The starting design was a 66-residue minibinder that lay with its first and third helices against a bacterial four helix bundle protein.

Target sequence: MAVRKLESLDAWRVAQELAYQAYVLTLEQGLAKHFALIDQVRRASLSVPANIAEGYALGTTLQFLRCLKLALGSTVELKSHLAVLRRLPIRLDSDVNAVITLSDRVARMIIGLIRSLGCRPR

Starting design: EFDFDAEHFIEFLKLMAENTNNPDMRKEVQELIKRFEEAGESEDEESIRKLALEMAKFLRKFARRQ

The two are predicted to dock like this:
Amino acid sequence: MAVRKLESLDAWRVAQELAYQAYVLTLEQGLAKHFALIDQVRRASLSVPANIAEGYALGTTLQFLRCLKLALGSTVELKSHLAVLRRLPIRLDSDVNAVITLSDRVARMIIGLIRSLGCRPR
Amino acid sequence: EFDFDAEHFIEFLKLMAENTNNPDMRKEVQELIKRFEEAGESEDEESIRKLALEMAKFLRKFARRQ
Repeated sequence: MAVRKLESLDAWRVAQELAYQAYVLTLEQGLAKHFALIDQVRRASLSVPANIAEGYALGTTLQFLRCLKLALGSTVELKSHLAVLRRLPIRLDSDVNAVITLSDRVARMIIGLIRSLGCRPR
Repeated sequence: EFDFDAEHFIEFLKLMAENTNNPDMRKEVQELIKRFEEAGESEDEESIRKLALEMAKFLRKFARRQ
């Protein structure tokens, strides 16, 4: 349990950094006209740490697994929106590829937690 | 020792407060910053769970209103 607690806090911390970097990206002047994309990036990115934090706070393995699956879905959704954003003919100061790479890291951490928790009886 | 990383989240909250046009949301962010500043040094698991839940509720609310 202590190891999973520490891993959960690490996953949450990196997810928070992902959400921060994605939010900063949506403030770019080159994206200002893309209201729907900004909204979708913000919603997906903020949902990742929110789901991890809620699952951790609720205290049962089943609730945590459910929230982790939602967080993984939000991470994949975010990556999809970032892939669209990257293809736009716009100038950005932010490194979109770095944010995508960070999203992949978060997804791997979440998958690891799901596998660790999902292989055990509840 | 791993901390809840309240300082990093506080920086995120400050950025949101600077860039939101919703005054009710800005006020909620400022109140949340104070709570995280006061509890950011906590190592107690119950306190961490409470902060995590408050963060989750806020992030969902902010996402819906932006």

On binder helix 1, Phe12, Leu15 and Met16 gathered around the target's Tyr20 and Tyr23. Along helix 3, Ala52, Ala56 and Leu59 covered the target's Pro49, Ala50 and Ala53, while binder Arg60 formed a salt bridge with target Glu54. All structures and outcomes here were computed, so they reflect how good an interface looked in prediction, with no experiment behind them.

## Variant 1: positions 53, 62 and 63

L53F, F62Q and A63G together came out far behind the starting design in the prediction. Binder Phe62 had rested on the target's Tyr23 and Leu46, whereas glutamine only grazed Leu46. Glycine lost the backbone hydrogen bond from binder Ala63 to target Arg43, while position 53 still met target Ala57. The damage probably lay near the helix end, though the substitutions were not separated.

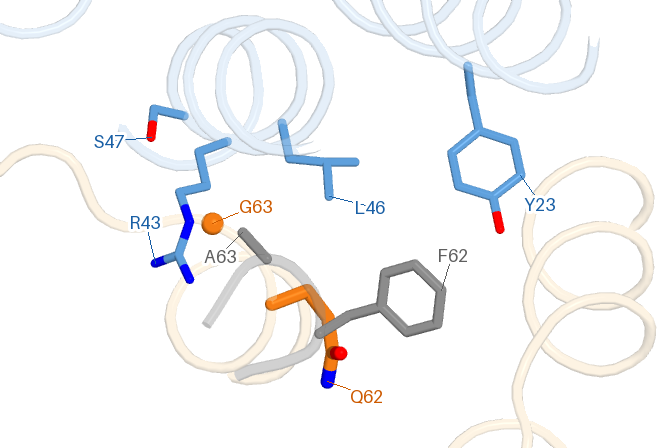
A63G and F62Q beside target Tyr23, Arg43 and Leu46, with old side chains in gray, new ones in orange and target residues in blue. Each close-up shows one of several predicted models, with close polar atoms joined by dashes; only those that persist from model to model count as bonds in the text.

## Variant 2: positions 1, 11 and 57

With E1D, E11R and K57R, the design was more likely to bind, by the model, and became the running best. Binder Arg11 lay against target Tyr20, where glutamate had made no lasting contact, while positions 1 and 57 stayed out of the interface. Arginine pairs well with aromatic rings, but the gain cannot be assigned to one substitution.

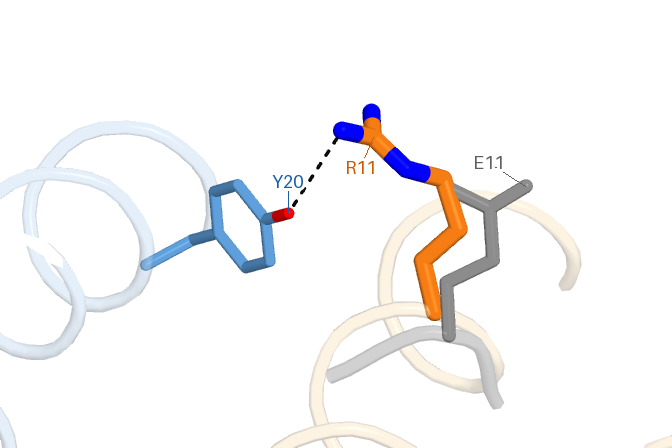
E11R beside target Tyr20.

## Variant 3: position 52

A52S fell behind the running best in the prediction. Binder Ala52 had nestled against the target's Trp12 and Ala53, and serine kept only Ala53. A hydroxyl group is costly to bury without a partner, which may be why it suited this nonpolar spot less well.

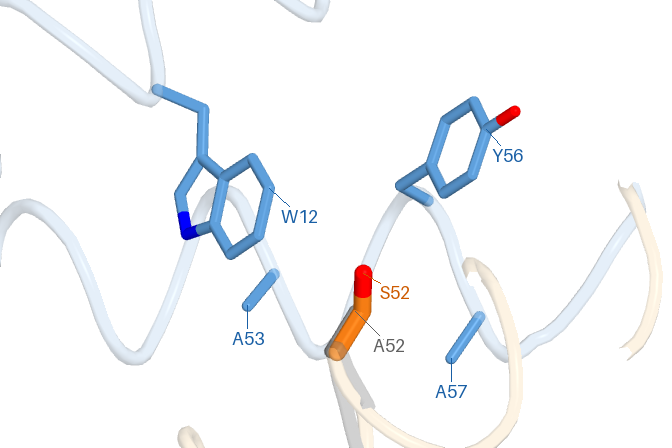
A52S among target Trp12, Ala53, Tyr56 and Ala57.

## Variant 4: position 52

The model made A52V far less likely to bind. Like serine, valine kept target Ala53 and lost Trp12, and binder Leu15 also came off target Tyr20. Since valine is nonpolar, polarity alone could not explain both results. The site seemed to have room for little more than a methyl group.

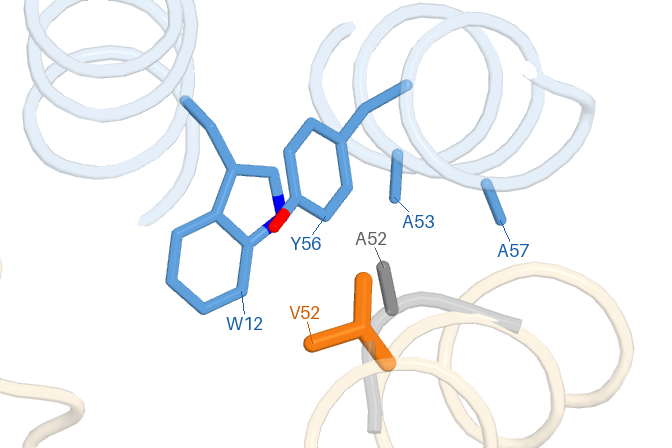
A52V with the target's Trp12, Ala53, Tyr56 and Ala57.

## Variant 5: position 56

A56K came out far behind in the prediction. Binder Ala56 had sat against the target's Ala50 and Glu54, and with lysine the binder could not be placed reliably. Although the nearby glutamate offered an opposite charge, a long side chain probably did not fit between such closely spaced helices.

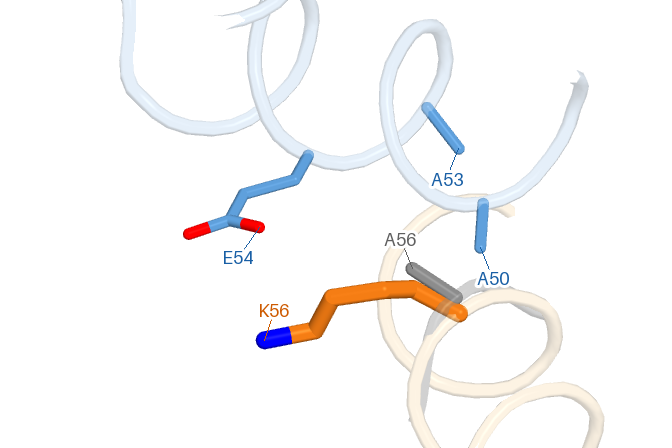
A56K near target Ala50, Ala53 and Glu54.

## Variant 6: position 43

E43D finished about level in the prediction and was not kept. Neither acid made a stable target contact from this binder loop, so a shorter side chain of the same charge plausibly mattered little, even though binder Glu45 settled against target Lys5.

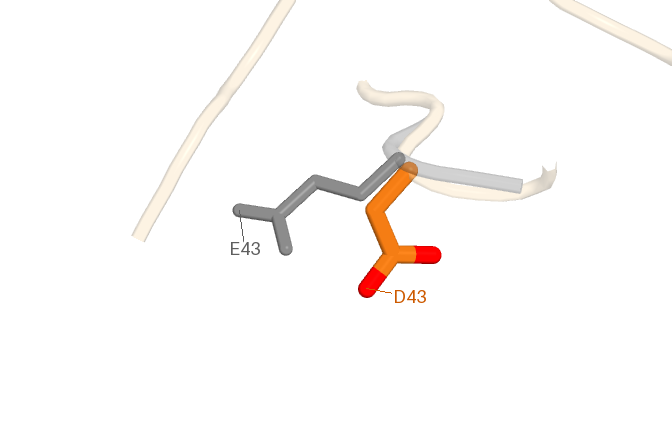
E43D, with no target residue near enough to draw.

## Variant 7: positions 45, 60 and 62

Combining E45P, R60E and F62M left the design far less likely to bind, by the model. Binder Arg60 had hydrogen-bonded to target Asn51 and paired with target Glu54, whereas glutamate put like charges side by side. Met62 lost target Tyr23 and only brushed Leu46, and Pro45 gave up faint contacts with target Lys5 and Tyr56. Charge repulsion and the missing ring were both plausible causes.

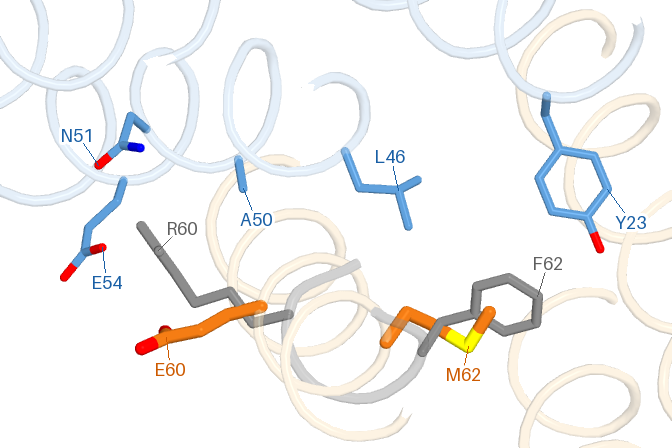
R60E and F62M with target Tyr23, Leu46, Asn51 and Glu54.

## Variant 8: position 59

L59W trailed the running best in the prediction. Tryptophan kept leucine's contacts with target Pro49 and Ala50 and added Leu46, but binder Gln66 left target Arg42. The bulky ring may have nudged the binder's tail away, offsetting the extra surface it covered.

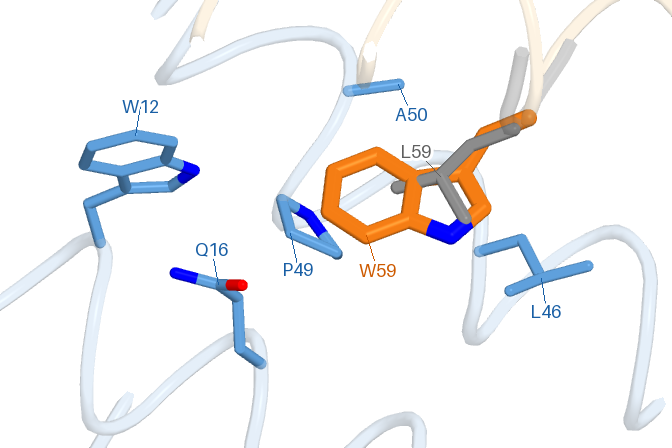
L59W near target Leu46, Pro49 and Ala50.

## Variant 9: positions 16, 48 and 60

M16V, I48M and R60V put the design far behind in the prediction, with no dependable placement on the target. Binder Met16 had touched target Tyr23, and binder Ile48 had skimmed target Trp12 and Tyr56. Valine at 60 could not supply arginine's polar bonds to target Asn51 and Glu54, a possible cause that the uncertain structure could not confirm.

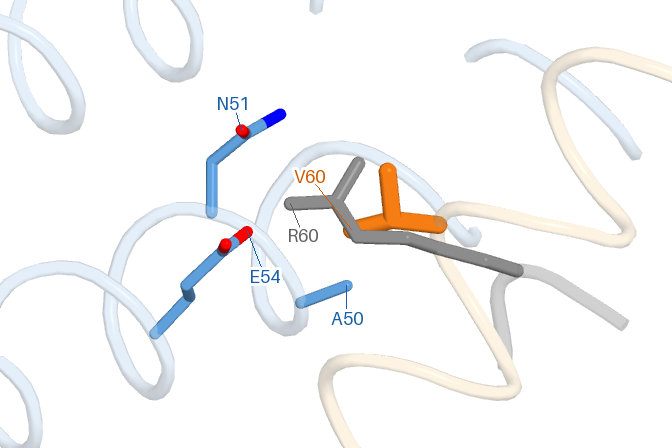
R60V beside target Ala50, Asn51 and Glu54.

## Variant 10: position 4

F4E came out ahead in the prediction and was carried forward. Binder Phe4 had touched target Trp12 in the starting design but had no stable contact in the running best, and glutamate made none either. Binder Phe9 did gain target Trp12, yet the contacts did not clearly explain the improvement.

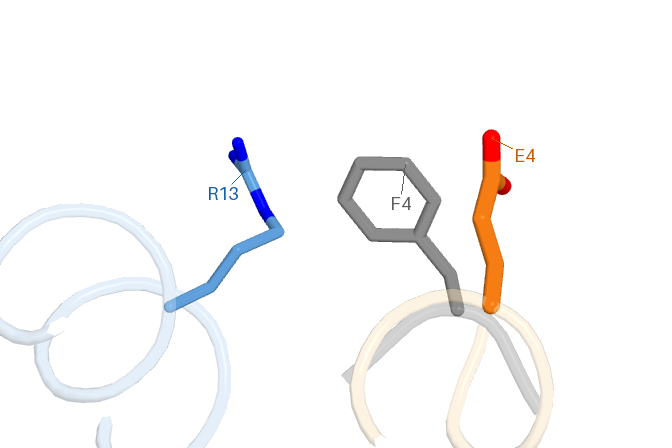
F4E near target Arg13.

## Variant 11: positions 5, 15 and 48

By the model, D5N, L15F and I48F made binding far less likely. Asn5 lost aspartate's contact with target Trp12, which the enlarged Phe48 now reached along with target Leu9. Phe15 traded target Leu27 for Val24, binder Phe12 and Met16 left target Tyr23, and binder Asn19 left target Leu27. The added rings may have levered helix 1 out of position.

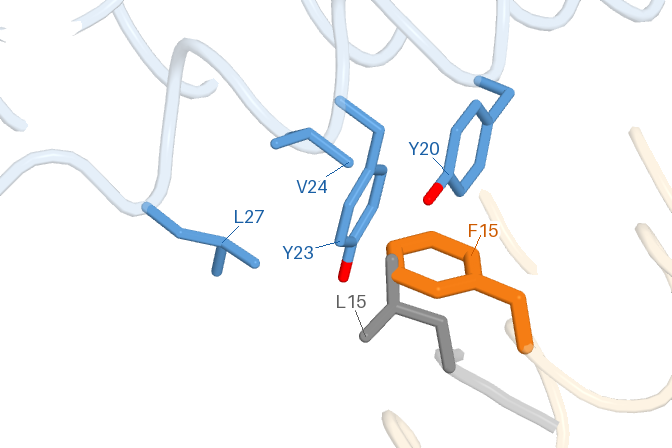
L15F among target Tyr20, Tyr23, Val24 and Leu27.

## Variant 12: position 62

F62D alone landed far behind in the prediction. Aspartate scarcely reached target Leu46 and lost Tyr23, both of which the ring had covered. Binder Ala63 also slipped off target Leu46, and binder Gln66 off target Arg42. Together with the glutamine and methionine variants, this suggested that a large aromatic side chain anchored the end of helix 3.

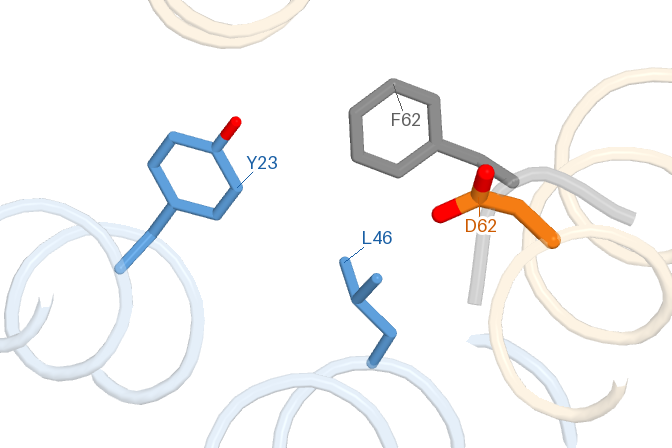
F62D beside target Tyr23 and Leu46.

## Variant 13: positions 12, 15 and 54

The variant carrying F12L, L15V and E54M was less likely to bind, by the model. Binder Leu12 kept target Ala19 and Tyr20 but lost Tyr23 and Leu46, and binder Val15 no longer reached target Leu27. Binder position 54 stayed outside the interface. The smaller side chains probably left the hydrophobic patch underfilled.

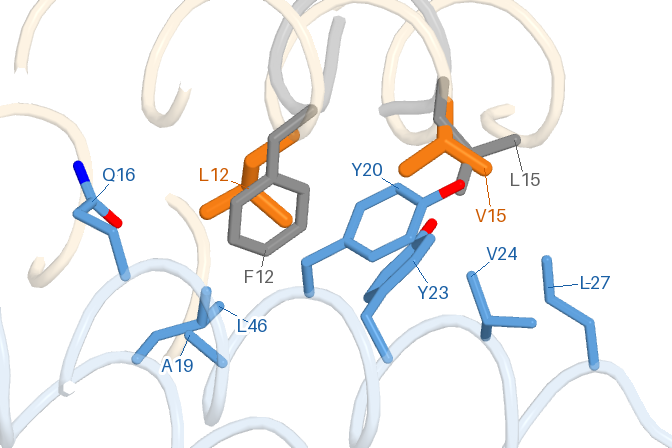
F12L and L15V with target Ala19, Tyr20, Tyr23, Leu27 and Leu46.

## Variant 14: positions 55, 59 and 60

The prediction placed M55V, L59I and R60N far behind. Val55 lost methionine's contact with target Trp12, and Ile59 shifted from target Pro49 to Leu46. Asn60 made neither the hydrogen bond to target Asn51 nor the salt bridge to Glu54. Shorter reach may have combined with the weaker helix preference of all three new residues.

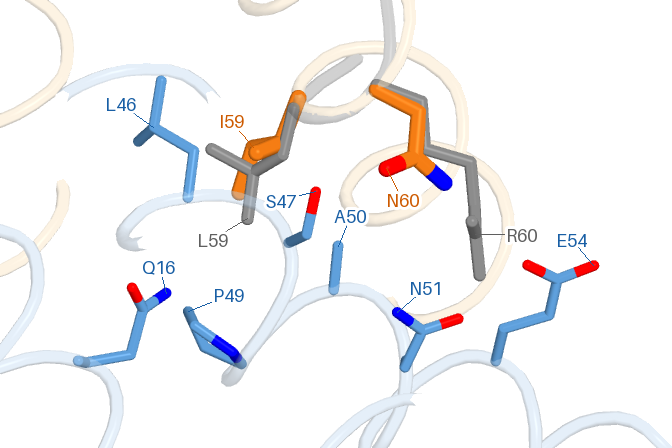
L59I and R60N near target Leu46, Pro49, Ala50, Asn51 and Glu54.

## Variant 15: position 5

D5I made the design more likely to bind, by the model, and gave the new running best. Isoleucine kept aspartate's contacts with target Trp12 and Arg13, added target Leu9, and made a backbone hydrogen bond to target Gln16. Binder Glu4 also gained a salt bridge with target Arg13. A nonpolar side chain probably suited this leucine and tryptophan surface better than an acid did.

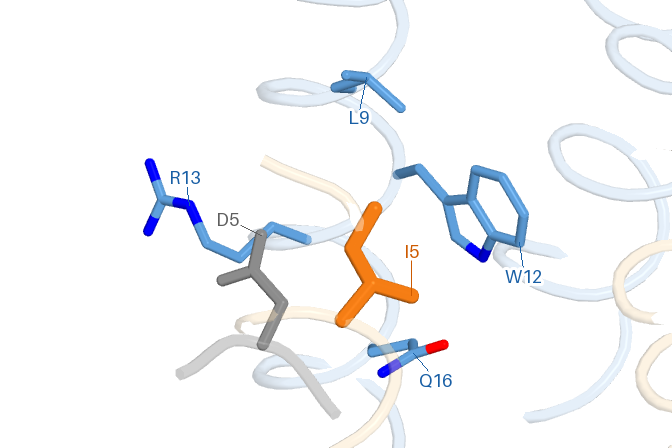
D5I among target Leu9, Trp12, Arg13 and Gln16.

## Variant 16: positions 12, 52 and 63

Together, F12L, A52V and A63G dropped far behind in the prediction. Binder Leu12 held only target Tyr20, binder Val52 lost target Trp12 and hardly met Ala53, and binder Gly63 lost target Leu46 and loosened from Arg43. A52V had been very costly alone, so it may have accounted for much of this.

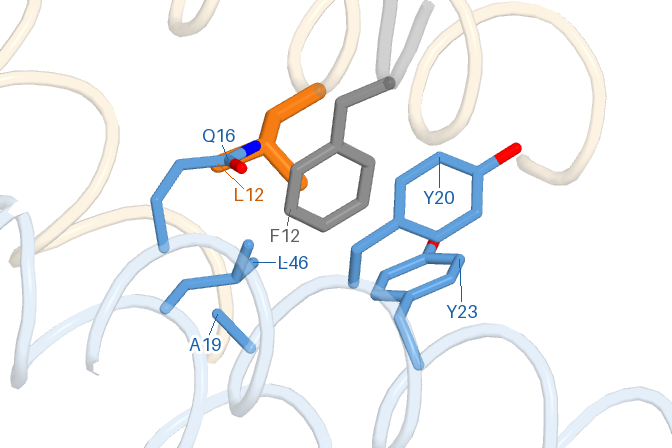
F12L beside target Ala19, Tyr20, Tyr23 and Leu46.

## Variant 17: position 8

H8G left predicted binding essentially unchanged and was not adopted. Histidine had hydrogen-bonded to target Gln16 and Glu17 and leaned on Tyr20, while glycine only brushed Gln16. Binder Arg11 picked up target Glu17 and Tyr20, which may have compensated.

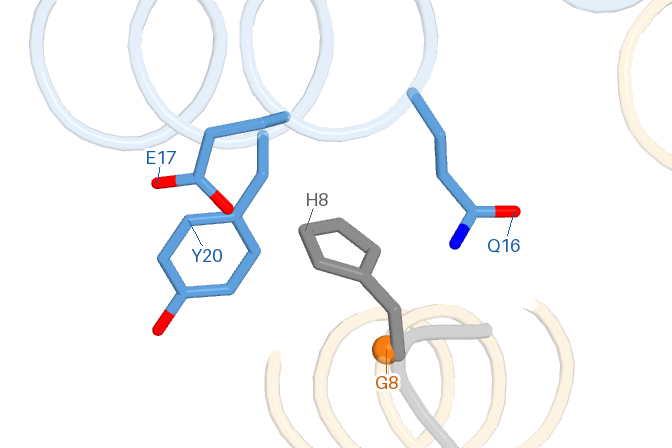
H8G near target Gln16, Glu17 and Tyr20.

## Variant 18: position 12

On its own, F12L came out behind in the prediction. Leucine kept target Ala19, Tyr20 and Tyr23 but fell short of Leu46, and binder Ile5 lost its hydrogen bond to target Gln16. Every variant with Leu12 lacked that position's contact with target Leu46, suggesting that phenylalanine's reach across two target helices mattered.

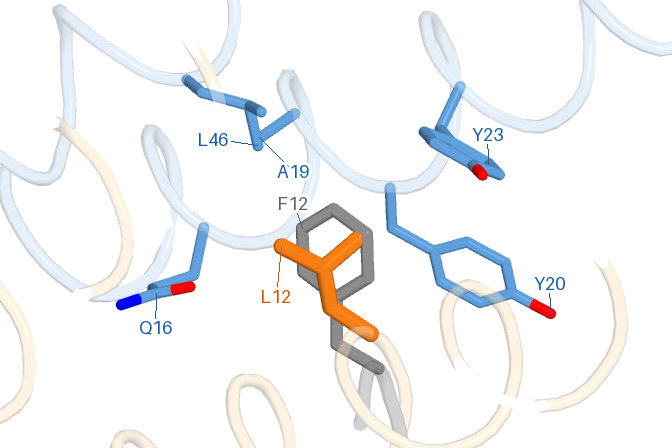
F12L with the target's Gln16, Ala19, Tyr20, Tyr23 and Leu46.

## The final design and what the target wants

Variant 15 was the overall best, carrying E1D, F4E, D5I, E11R and K57R. It came out far ahead of the starting design in the prediction, with a confidently modelled interface.

Final design: DFDEIAEHFIRFLKLMAENTNNPDMRKEVQELIKRFEEAGESEDEESIRKLALEMARFLRKFARRQ

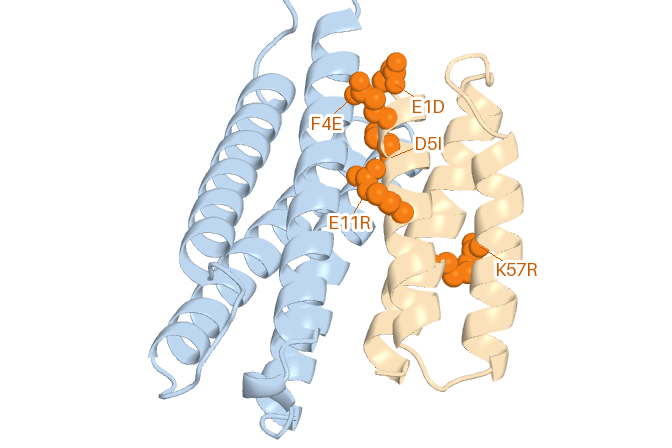
The final complex, with the target in pale blue, the binder in pale orange and side chains changed from the start as orange spheres.

The predictions favored phenylalanine at binder positions 12 and 62, both covering the target's Tyr23 and Leu46. They favored alanine at binder positions 52 and 56, where helix 3 ran close to target Ala50 and Ala53, and leucine over tryptophan at 59. Binder Arg60 appeared to be the preferred partner for target Asn51 and Glu54, although it was only replaced alongside other residues, as was binder Leu15. Near the binder's N-terminus, the model preferred nonpolar Ile5 against target Leu9 and Trp12, and Glu4 near target Arg13.

The changes to avoid, by the model, were removing either anchoring ring, enlarging the closely fitted alanines, and placing an acid against the target's Tyr23 and Leu46 or, probably, beside its Glu54.